The target is a DUF4404 family protein from Rhodocytophaga. Its binding site is a largely helical surface with a few loop residues, and an 83-residue minibinder meets it through its own second and third helices.

Target sequence: MATELITQLKNIRDKINNLPVDDEKAKELESLIGKSIEIISKLKNPHHDFFDSRRQTALHDLEDNLNKHVKGYWEADTKIVKISEFSRARNDVNFVLNRILSTFKR

Starting binder sequence: SIEEILKQIKEVFAKLTPEQQKEFSKLFAKIMAETKKMISRQIRREIKENGKLSDEVIKELRDFLIQYLQNMLKMLYIVLADN

This is the structural model for those sequences.
């Protein structure tokens, strides 16, 4: 169960990191962030003293990303702002996923 | 390296029109402020939890910053191509 969820989350991270900027991929990015939230909500690590705090931070940051940068992509008036919001959303999510996944490293 | 990317950003930025430079400078300032905020928060968390920044975390923070700088350079080339 935990190993399977960790593997799913790693696969999502890698997929997000490789998404090109366009409208179809922005919908995919939004969906993958949602799946990440679902997976992280189920994760447990009783052997890491700060896991619960890091999980709460990760969930907050992913929701904030959806409401700020993914939304900003769709609201953007110019190509440059769209690229900026997409890149912000993608890069911030990759960082968040790396931070929570690091709690499972040896 | 960060220094090399920053050098390239400065070189391409100089080729933009004054209006493009003004618009890009506002975007760059916003992106850098938000990036610094995230990095600062993570540094504070690592020091609070572990007493120091590990080499692994330092590398992750550097990679995070590098990704943003590379994206900024890409945006500059797109703006320049419109000239």
């Amino acid at each position: 169960m935990a190993t399977e969820l960790i593997t799913q989350l790693k696969n999502i991270r890698d997929k997000i990191n490789n998404l090109p900027v366009d409208d179809e991929k922005a919908k995919e990015l939004e969906s993958l962030i949602g799946k990440s939230i679902e997976i992280i909500s189920k994760l447990k690590n009783p052997h890491h003293d700060f896991f619960d705090s890091r999980r709460q931070t990760a969930l907050h940051d992913l929701e904030d990303n959806l409401n700020k940068h993914v939304k900003g992509y769709w609201e953007a008036d110019t190509k440059i702002v769209k690229i900026s919001e997409f890149s912000r959303a993608r890069n911030d999510v990759n960082f968040v996923l790396n931070r929570i996944l690091s709690t499972f490293k040896r | 390296s960060i220094e090399e990317i920053l050098k390239q950003i400065k070189e391409v930025f100089a080729k933009l029109t004054p209006e493009q430079q003004k618009e890009f400078s506002k975007l760059f300032a916003k992106i850098m402020a938000e990036t610094k905020k995230m990095i600062s928060r993570q540094i504070r968390r690592e020091i609070k939890e572990n007493g120091k920044l590990s080499d692994e975390v330092i590398k992750e923070l550097r990679d995070f910053l590098i990704q943003y700088l590379q994206n900024m350079l890409k945006m500059l080339y797109i703006v320049l191509a419109d000239n």

All structures and outcomes here are computed predictions, untested by experiment. Each design is compared with the parent sequence, the best binder up to that point, and its mutations are carried forward only where stated.

## Design 1: positions 35, 68 and 71

The binder mutations are T to W at position 35, Y to H at 68 and N to H at 71. Originally, T35 and Y68 hydrogen-bond to target R88, Y68 also to D92, and N71 touches target S87. Predicted affinity is lower. H71 gains a hydrogen bond to target N91, which probably cannot offset those lost at 35 and 68.

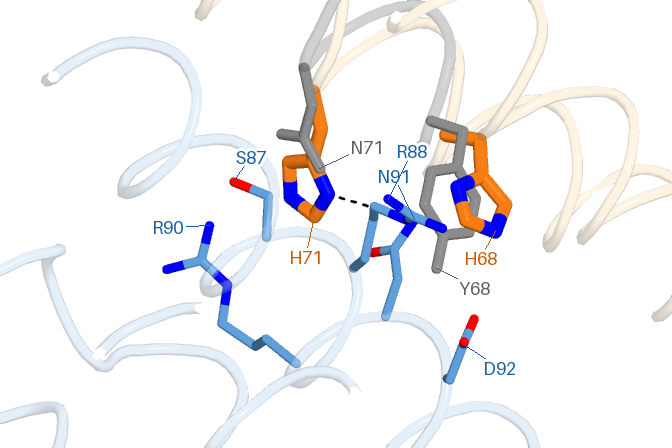
Y to H at 68 and N to H at 71 near target R88, N91 and D92, with old side chains gray, new ones orange and target residues blue. In every panel, a dashed line is a polar contact in that particular model; the text goes by what most predictions agree on, which may be fewer bonds.

## Design 2: position 67

Q to F at position 67 replaces a glutamine resting against target N91. The modelled interaction gets much stronger, and this becomes the parent sequence. The ring reaches target N17 and N94 as well as N91, probably burying more surface.

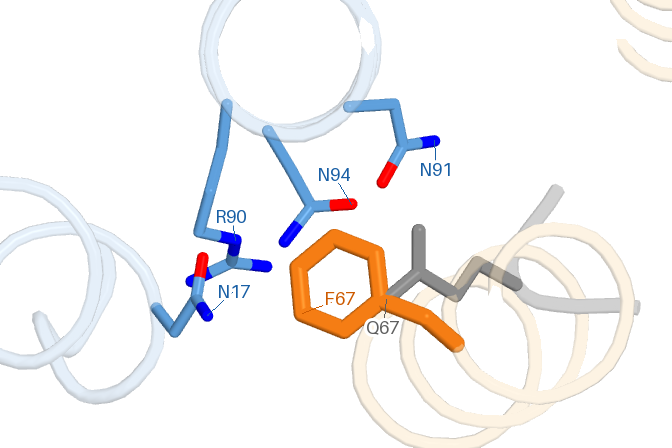
Q to F at 67, with target N17, N91 and N94.

## Design 3: positions 34, 42 and 45

This design combines E to D at position 34, Q to E at 42 and R to L at 45. The old residues contact, respectively, target R88; F95 and R99; and S53, R54 and T57. The combination is expected to reduce affinity. E42 gains salt bridges to target R54 and R99, while L45 loses the arginine's hydrogen bonds; the cause is not isolated.

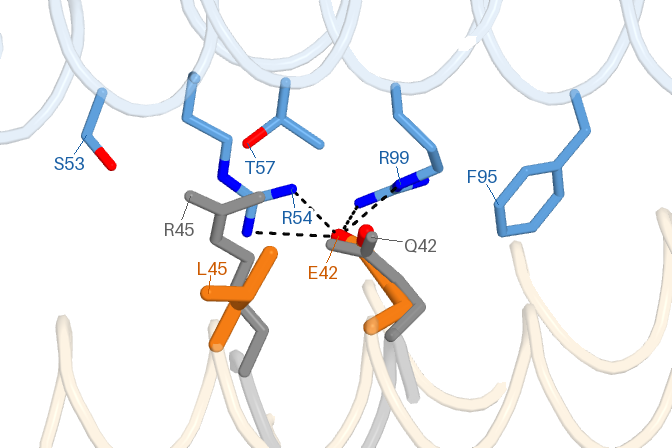
Q to E at 42 and R to L at 45, with target R54, T57 and R99.

## Design 4: positions 27, 34 and 42

L to E at position 27, where leucine touches target I80 and S84, accompanies E to D at 34 and Q to E at 42. Predicted affinity is higher, and all three enter the parent sequence. E27 hydrogen-bonds to target S84, D34 still pairs with target R88, and E42 bridges target R54 and R99. The added polar contacts plausibly help, though credit cannot be divided.

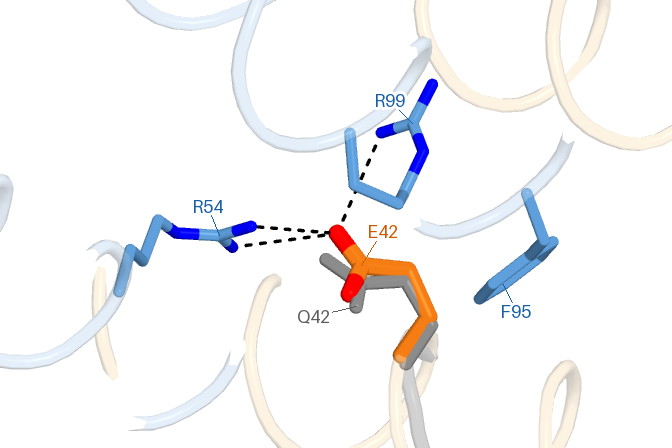
Q to E at 42, with target R54, F95 and R99.

## Design 5: position 46

E to Q at position 46 neutralizes a salt-bridge partner of target R54. Predicted affinity is essentially unchanged. Q46 only grazes that arginine, which binder E42 and E49 may already satisfy.

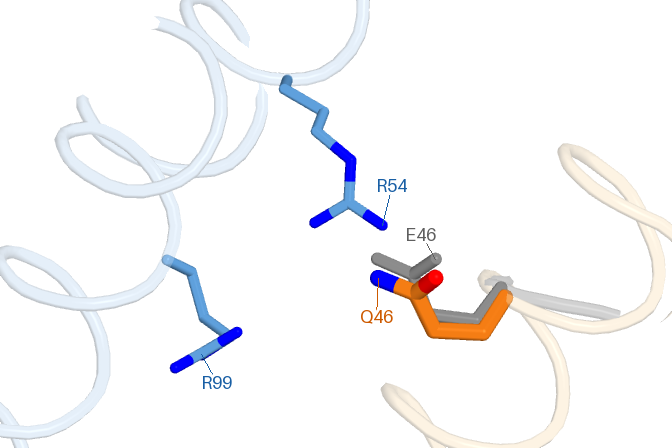
E to Q at 46, with target R54 and R99.

## Design 6: positions 27, 34 and 45

The mutations are E to Q at position 27, D to E at 34 and R to L at 45, whose target partners include S84, R88 and T57, respectively. The modelled interaction gets weaker. The S84 and R88 contacts survive, but those with target V81 and T57 disappear, and binder E23 leaves target T78. Any of these losses might contribute.

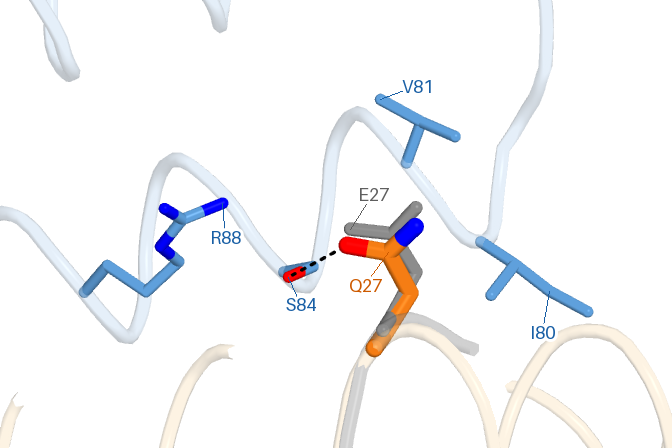
E to Q at 27, with target V81 and S84.

## Design 7: position 42

E to I at position 42 replaces the acid bridging target R54 and R99. This is expected to reduce affinity. Isoleucine still lies against target F95 and R99, suggesting that packing cannot substitute for the charge.

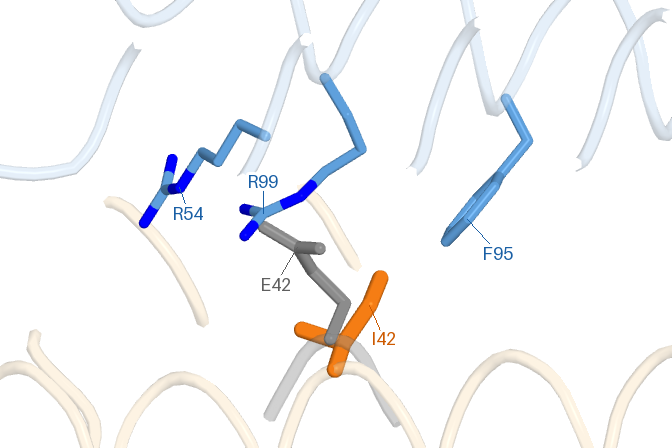
E to I at 42, with target R54, F95 and R99.

## Design 8: positions 49 and 82

E to L at position 49 and D to Y at 82 replace acids paired with target R54 and K79, respectively. Predicted affinity is much lower. L49 still touches target F50, and Y82 meets target K79 and I83, but both salt bridges vanish, which is the likely cost.

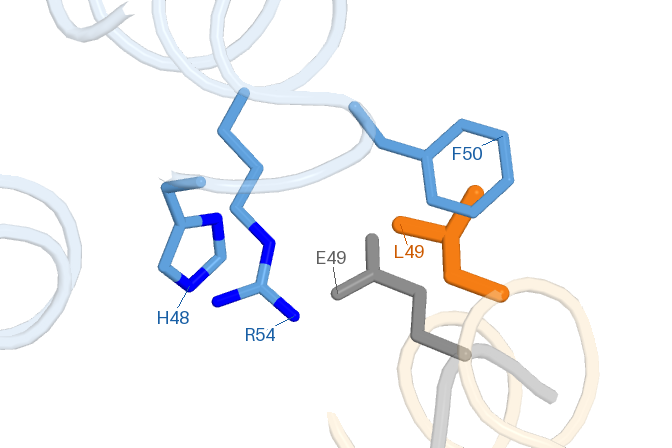
E to L at 49, with target F50 and R54.

## Design 9: position 23

E to L at position 23 alters a residue that hydrogen-bonds to target T78 and touches I80. The modelled interaction stays about as strong. Leucine retains only the I80 contact, so the hydrogen bond appears dispensable.

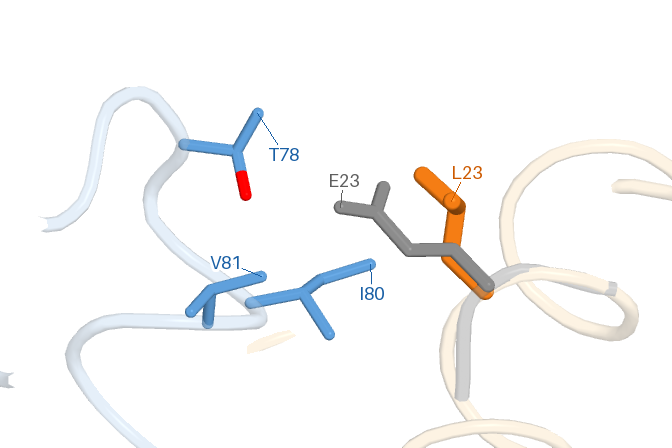
E to L at 23, with target T78 and I80.

## Design 10: positions 42 and 78

E to K at position 42 reverses the charge facing target R54 and R99, while I to M at 78 changes a neighbor of target I83. The pair is expected to reduce affinity sharply. Although M78 additionally reaches target V21, K42 loses both salt bridges and is probably repelled by the arginines.

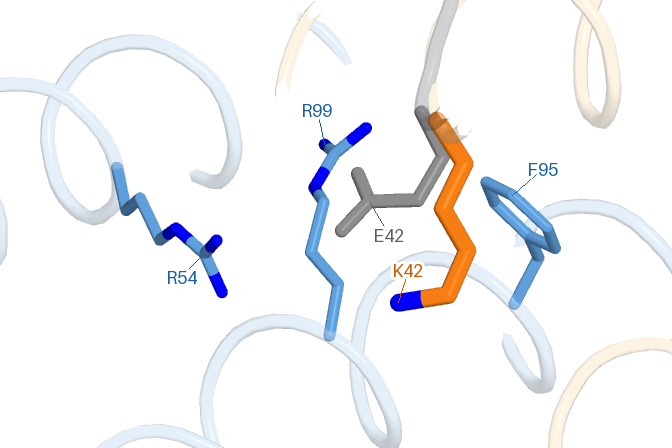
E to K at 42, with target R54, F95 and R99.

## Design 11: position 46

E to D at position 46 shortens an acid paired with target R54. Predicted affinity is lower. D46 makes no lasting target contact, yet glutamine gives up the same salt bridge without penalty, so the contacts do not explain this result.

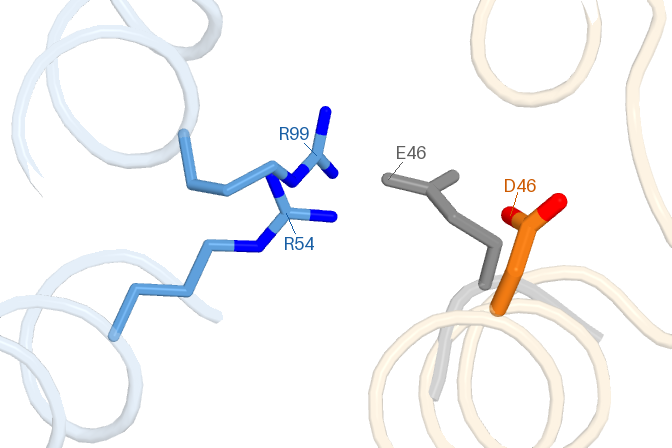
E to D at 46, with target R54 and R99.

## Design 12: positions 67 and 68

F to V at position 67 comes with Y to F at 68. In the parent sequence, F67 covers target N17 and N94, while Y68 only brushes target N91. The modelled interaction gets weaker. F68 settles against N91, but V67 loses steady contact, probably because valine is too short.

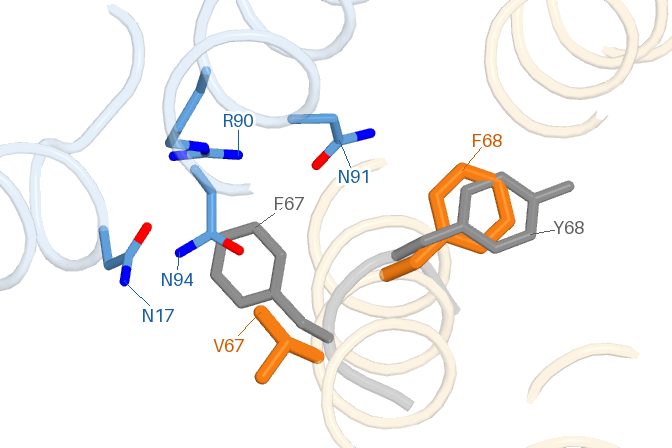
F to V at 67 and Y to F at 68, with target N17, N91 and N94.

## Design 13: positions 27, 41 and 45

E to L at position 27, R to A at 41 and R to E at 45 replace residues bonded to target S84, D61 and T57, respectively. Together they are expected to reduce affinity. All three polar links are lost, a plausible cause, and E45 scarcely reaches target R54 despite its complementary charge.

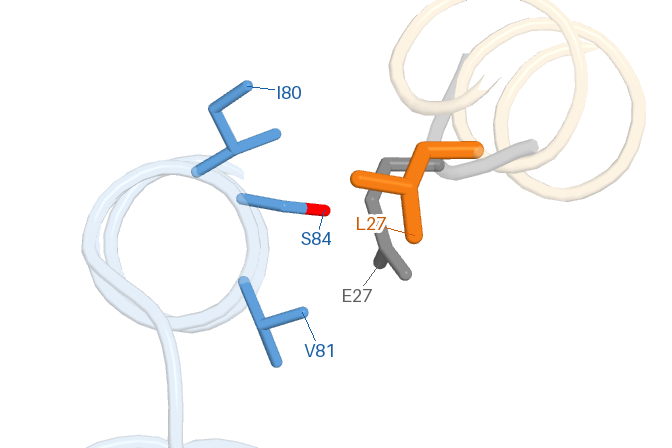
E to L at 27, with target V81 and S84.

## Design 14: positions 20 and 42

Q to Y at position 20, beside target I80, is paired with E to Y at 42, between target R54 and R99. Predicted affinity is lower. Y20 keeps its contact, and Y42 hydrogen-bonds to R99, probably a poor exchange for the salt bridges.

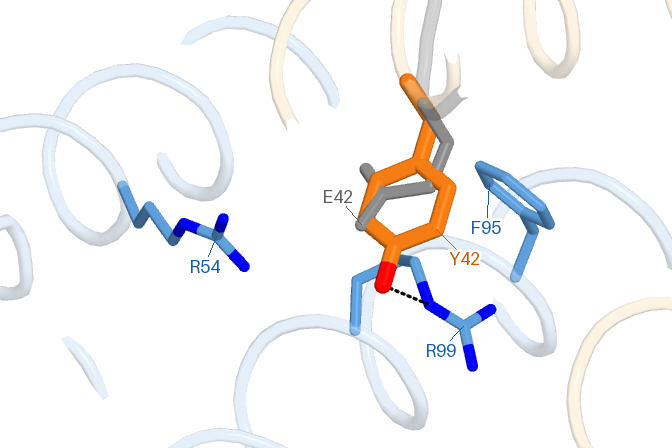
E to Y at 42, with target R54, F95 and R99.

## Design 15: positions 42, 61 and 64

E to N at position 42, L to K at 61 and F to N at 64 all change residues lying against target F95. The modelled interaction gets far weaker. N42 forms no salt bridge, K61 loses steady contact and N64 only skims the surface. Lost charge pairing and lost hydrophobic cover may both matter.

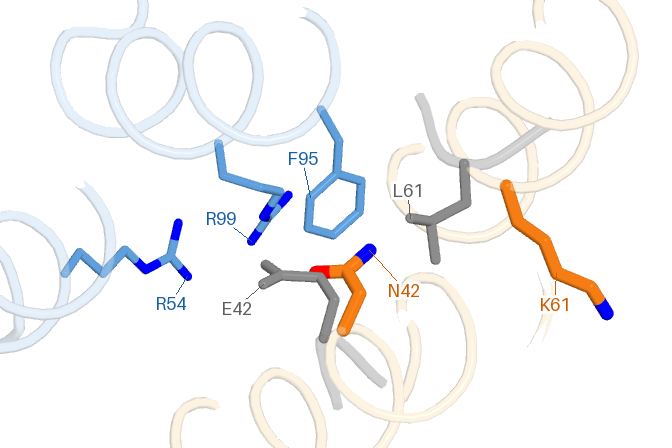
E to N at 42 and L to K at 61, with target R54, F95 and R99.

## Design 16: position 49

E to F at position 49 replaces an acid that touches target F50 and pairs with R54. Predicted affinity is far lower. The ring keeps the F50 contact, as leucine does, pointing to the salt bridge as the important feature.

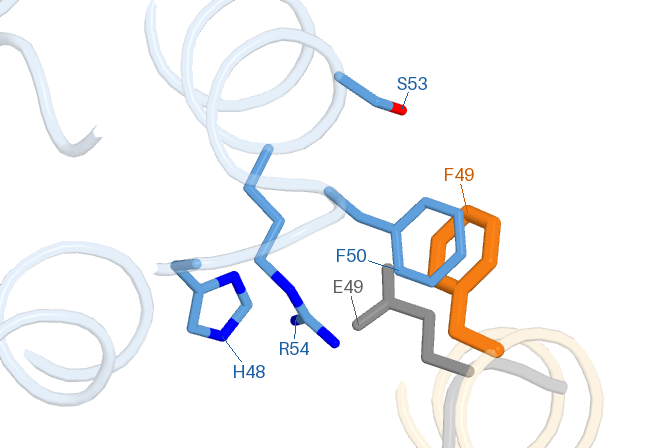
E to F at 49, with target F50 and R54.

## Design 17: positions 45 and 68

The mutations are R to L at position 45 and Y to V at 68. R45 hydrogen-bonds to target T57 close to target R54, and Y68 brushes target N91. The pair is expected to enhance affinity and joins the parent sequence. L45 rests against R54 without charge repulsion, and V68 packs against N91. Because L45 also appears in two designs with lower predicted affinity, the gain may depend on V68 or on the combination.

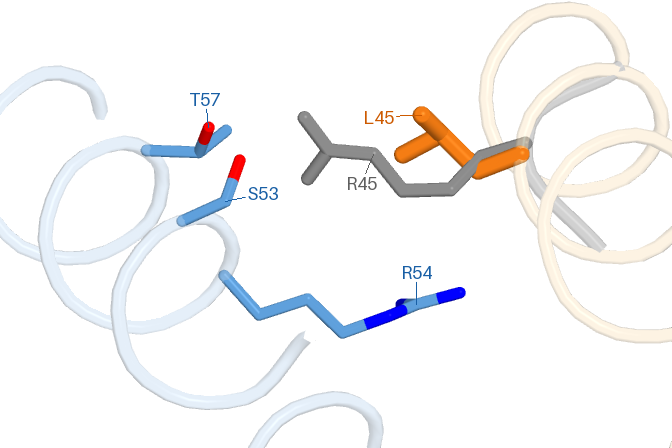
R to L at 45, with target S53, R54 and T57.

## Design 18: positions 41, 45 and 71

R to E at position 41, L to V at 45 and N to S at 71 alter the partners of target D61, R54 and R90, respectively. Predicted affinity hardly moves. S71 preserves the hydrogen bond to R90, while the D61 salt bridge disappears and V45 makes little contact, suggesting that these positions are tolerant.

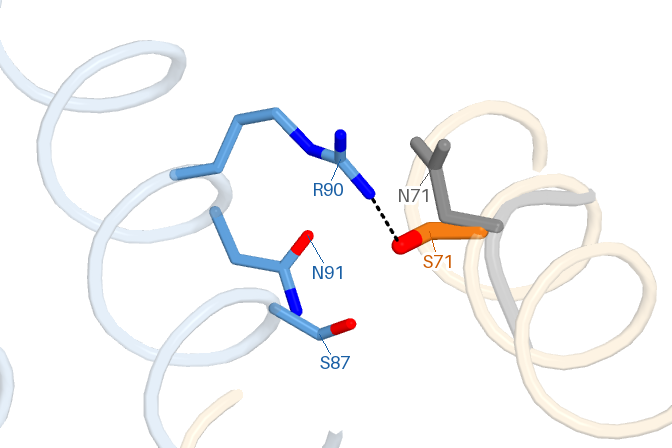
N to S at 71, with target S87, R90 and N91.

## Preferences of the target

Design 17 is the best overall, with much higher predicted affinity than the start. It carries E27, D34, E42, L45, F67 and V68.

Final binder sequence: SIEEILKQIKEVFAKLTPEQQKEFSKEFAKIMADTKKMISREIRLEIKENGKLSDEVIKELRDFLIFVLQNMLKMLYIVLADN

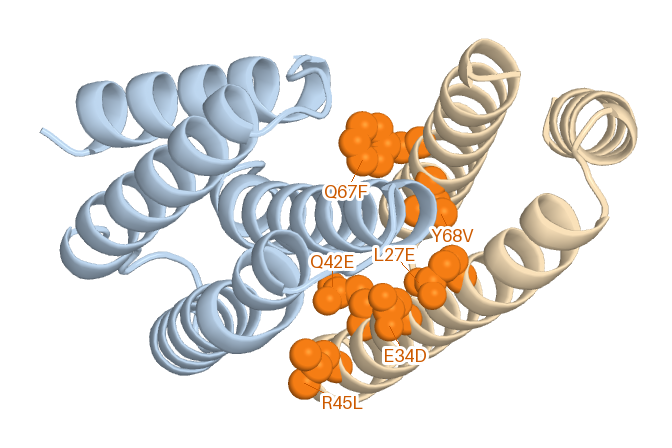
The final complex, with the target pale blue, the binder pale orange and side chains that differ from the start as orange spheres.

The predictions favor glutamates at binder positions 42 and 49, facing the positive patch formed by target R54 and R99, and an aromatic ring at 67 that reaches target N17 and N94. With less certainty, since the mutations come in groups, they favor hydrophobic residues at 61 and 64 against target F95, acids at 27 and 82, and leucine at 45 together with valine at 68. Binder positions 23, 41 and 71 appear more permissive. The changes to avoid are removing or reversing the charge at 42, placing a hydrophobic residue at 49, shortening 46 to aspartate and, probably, shrinking 67 or making 61 and 64 polar.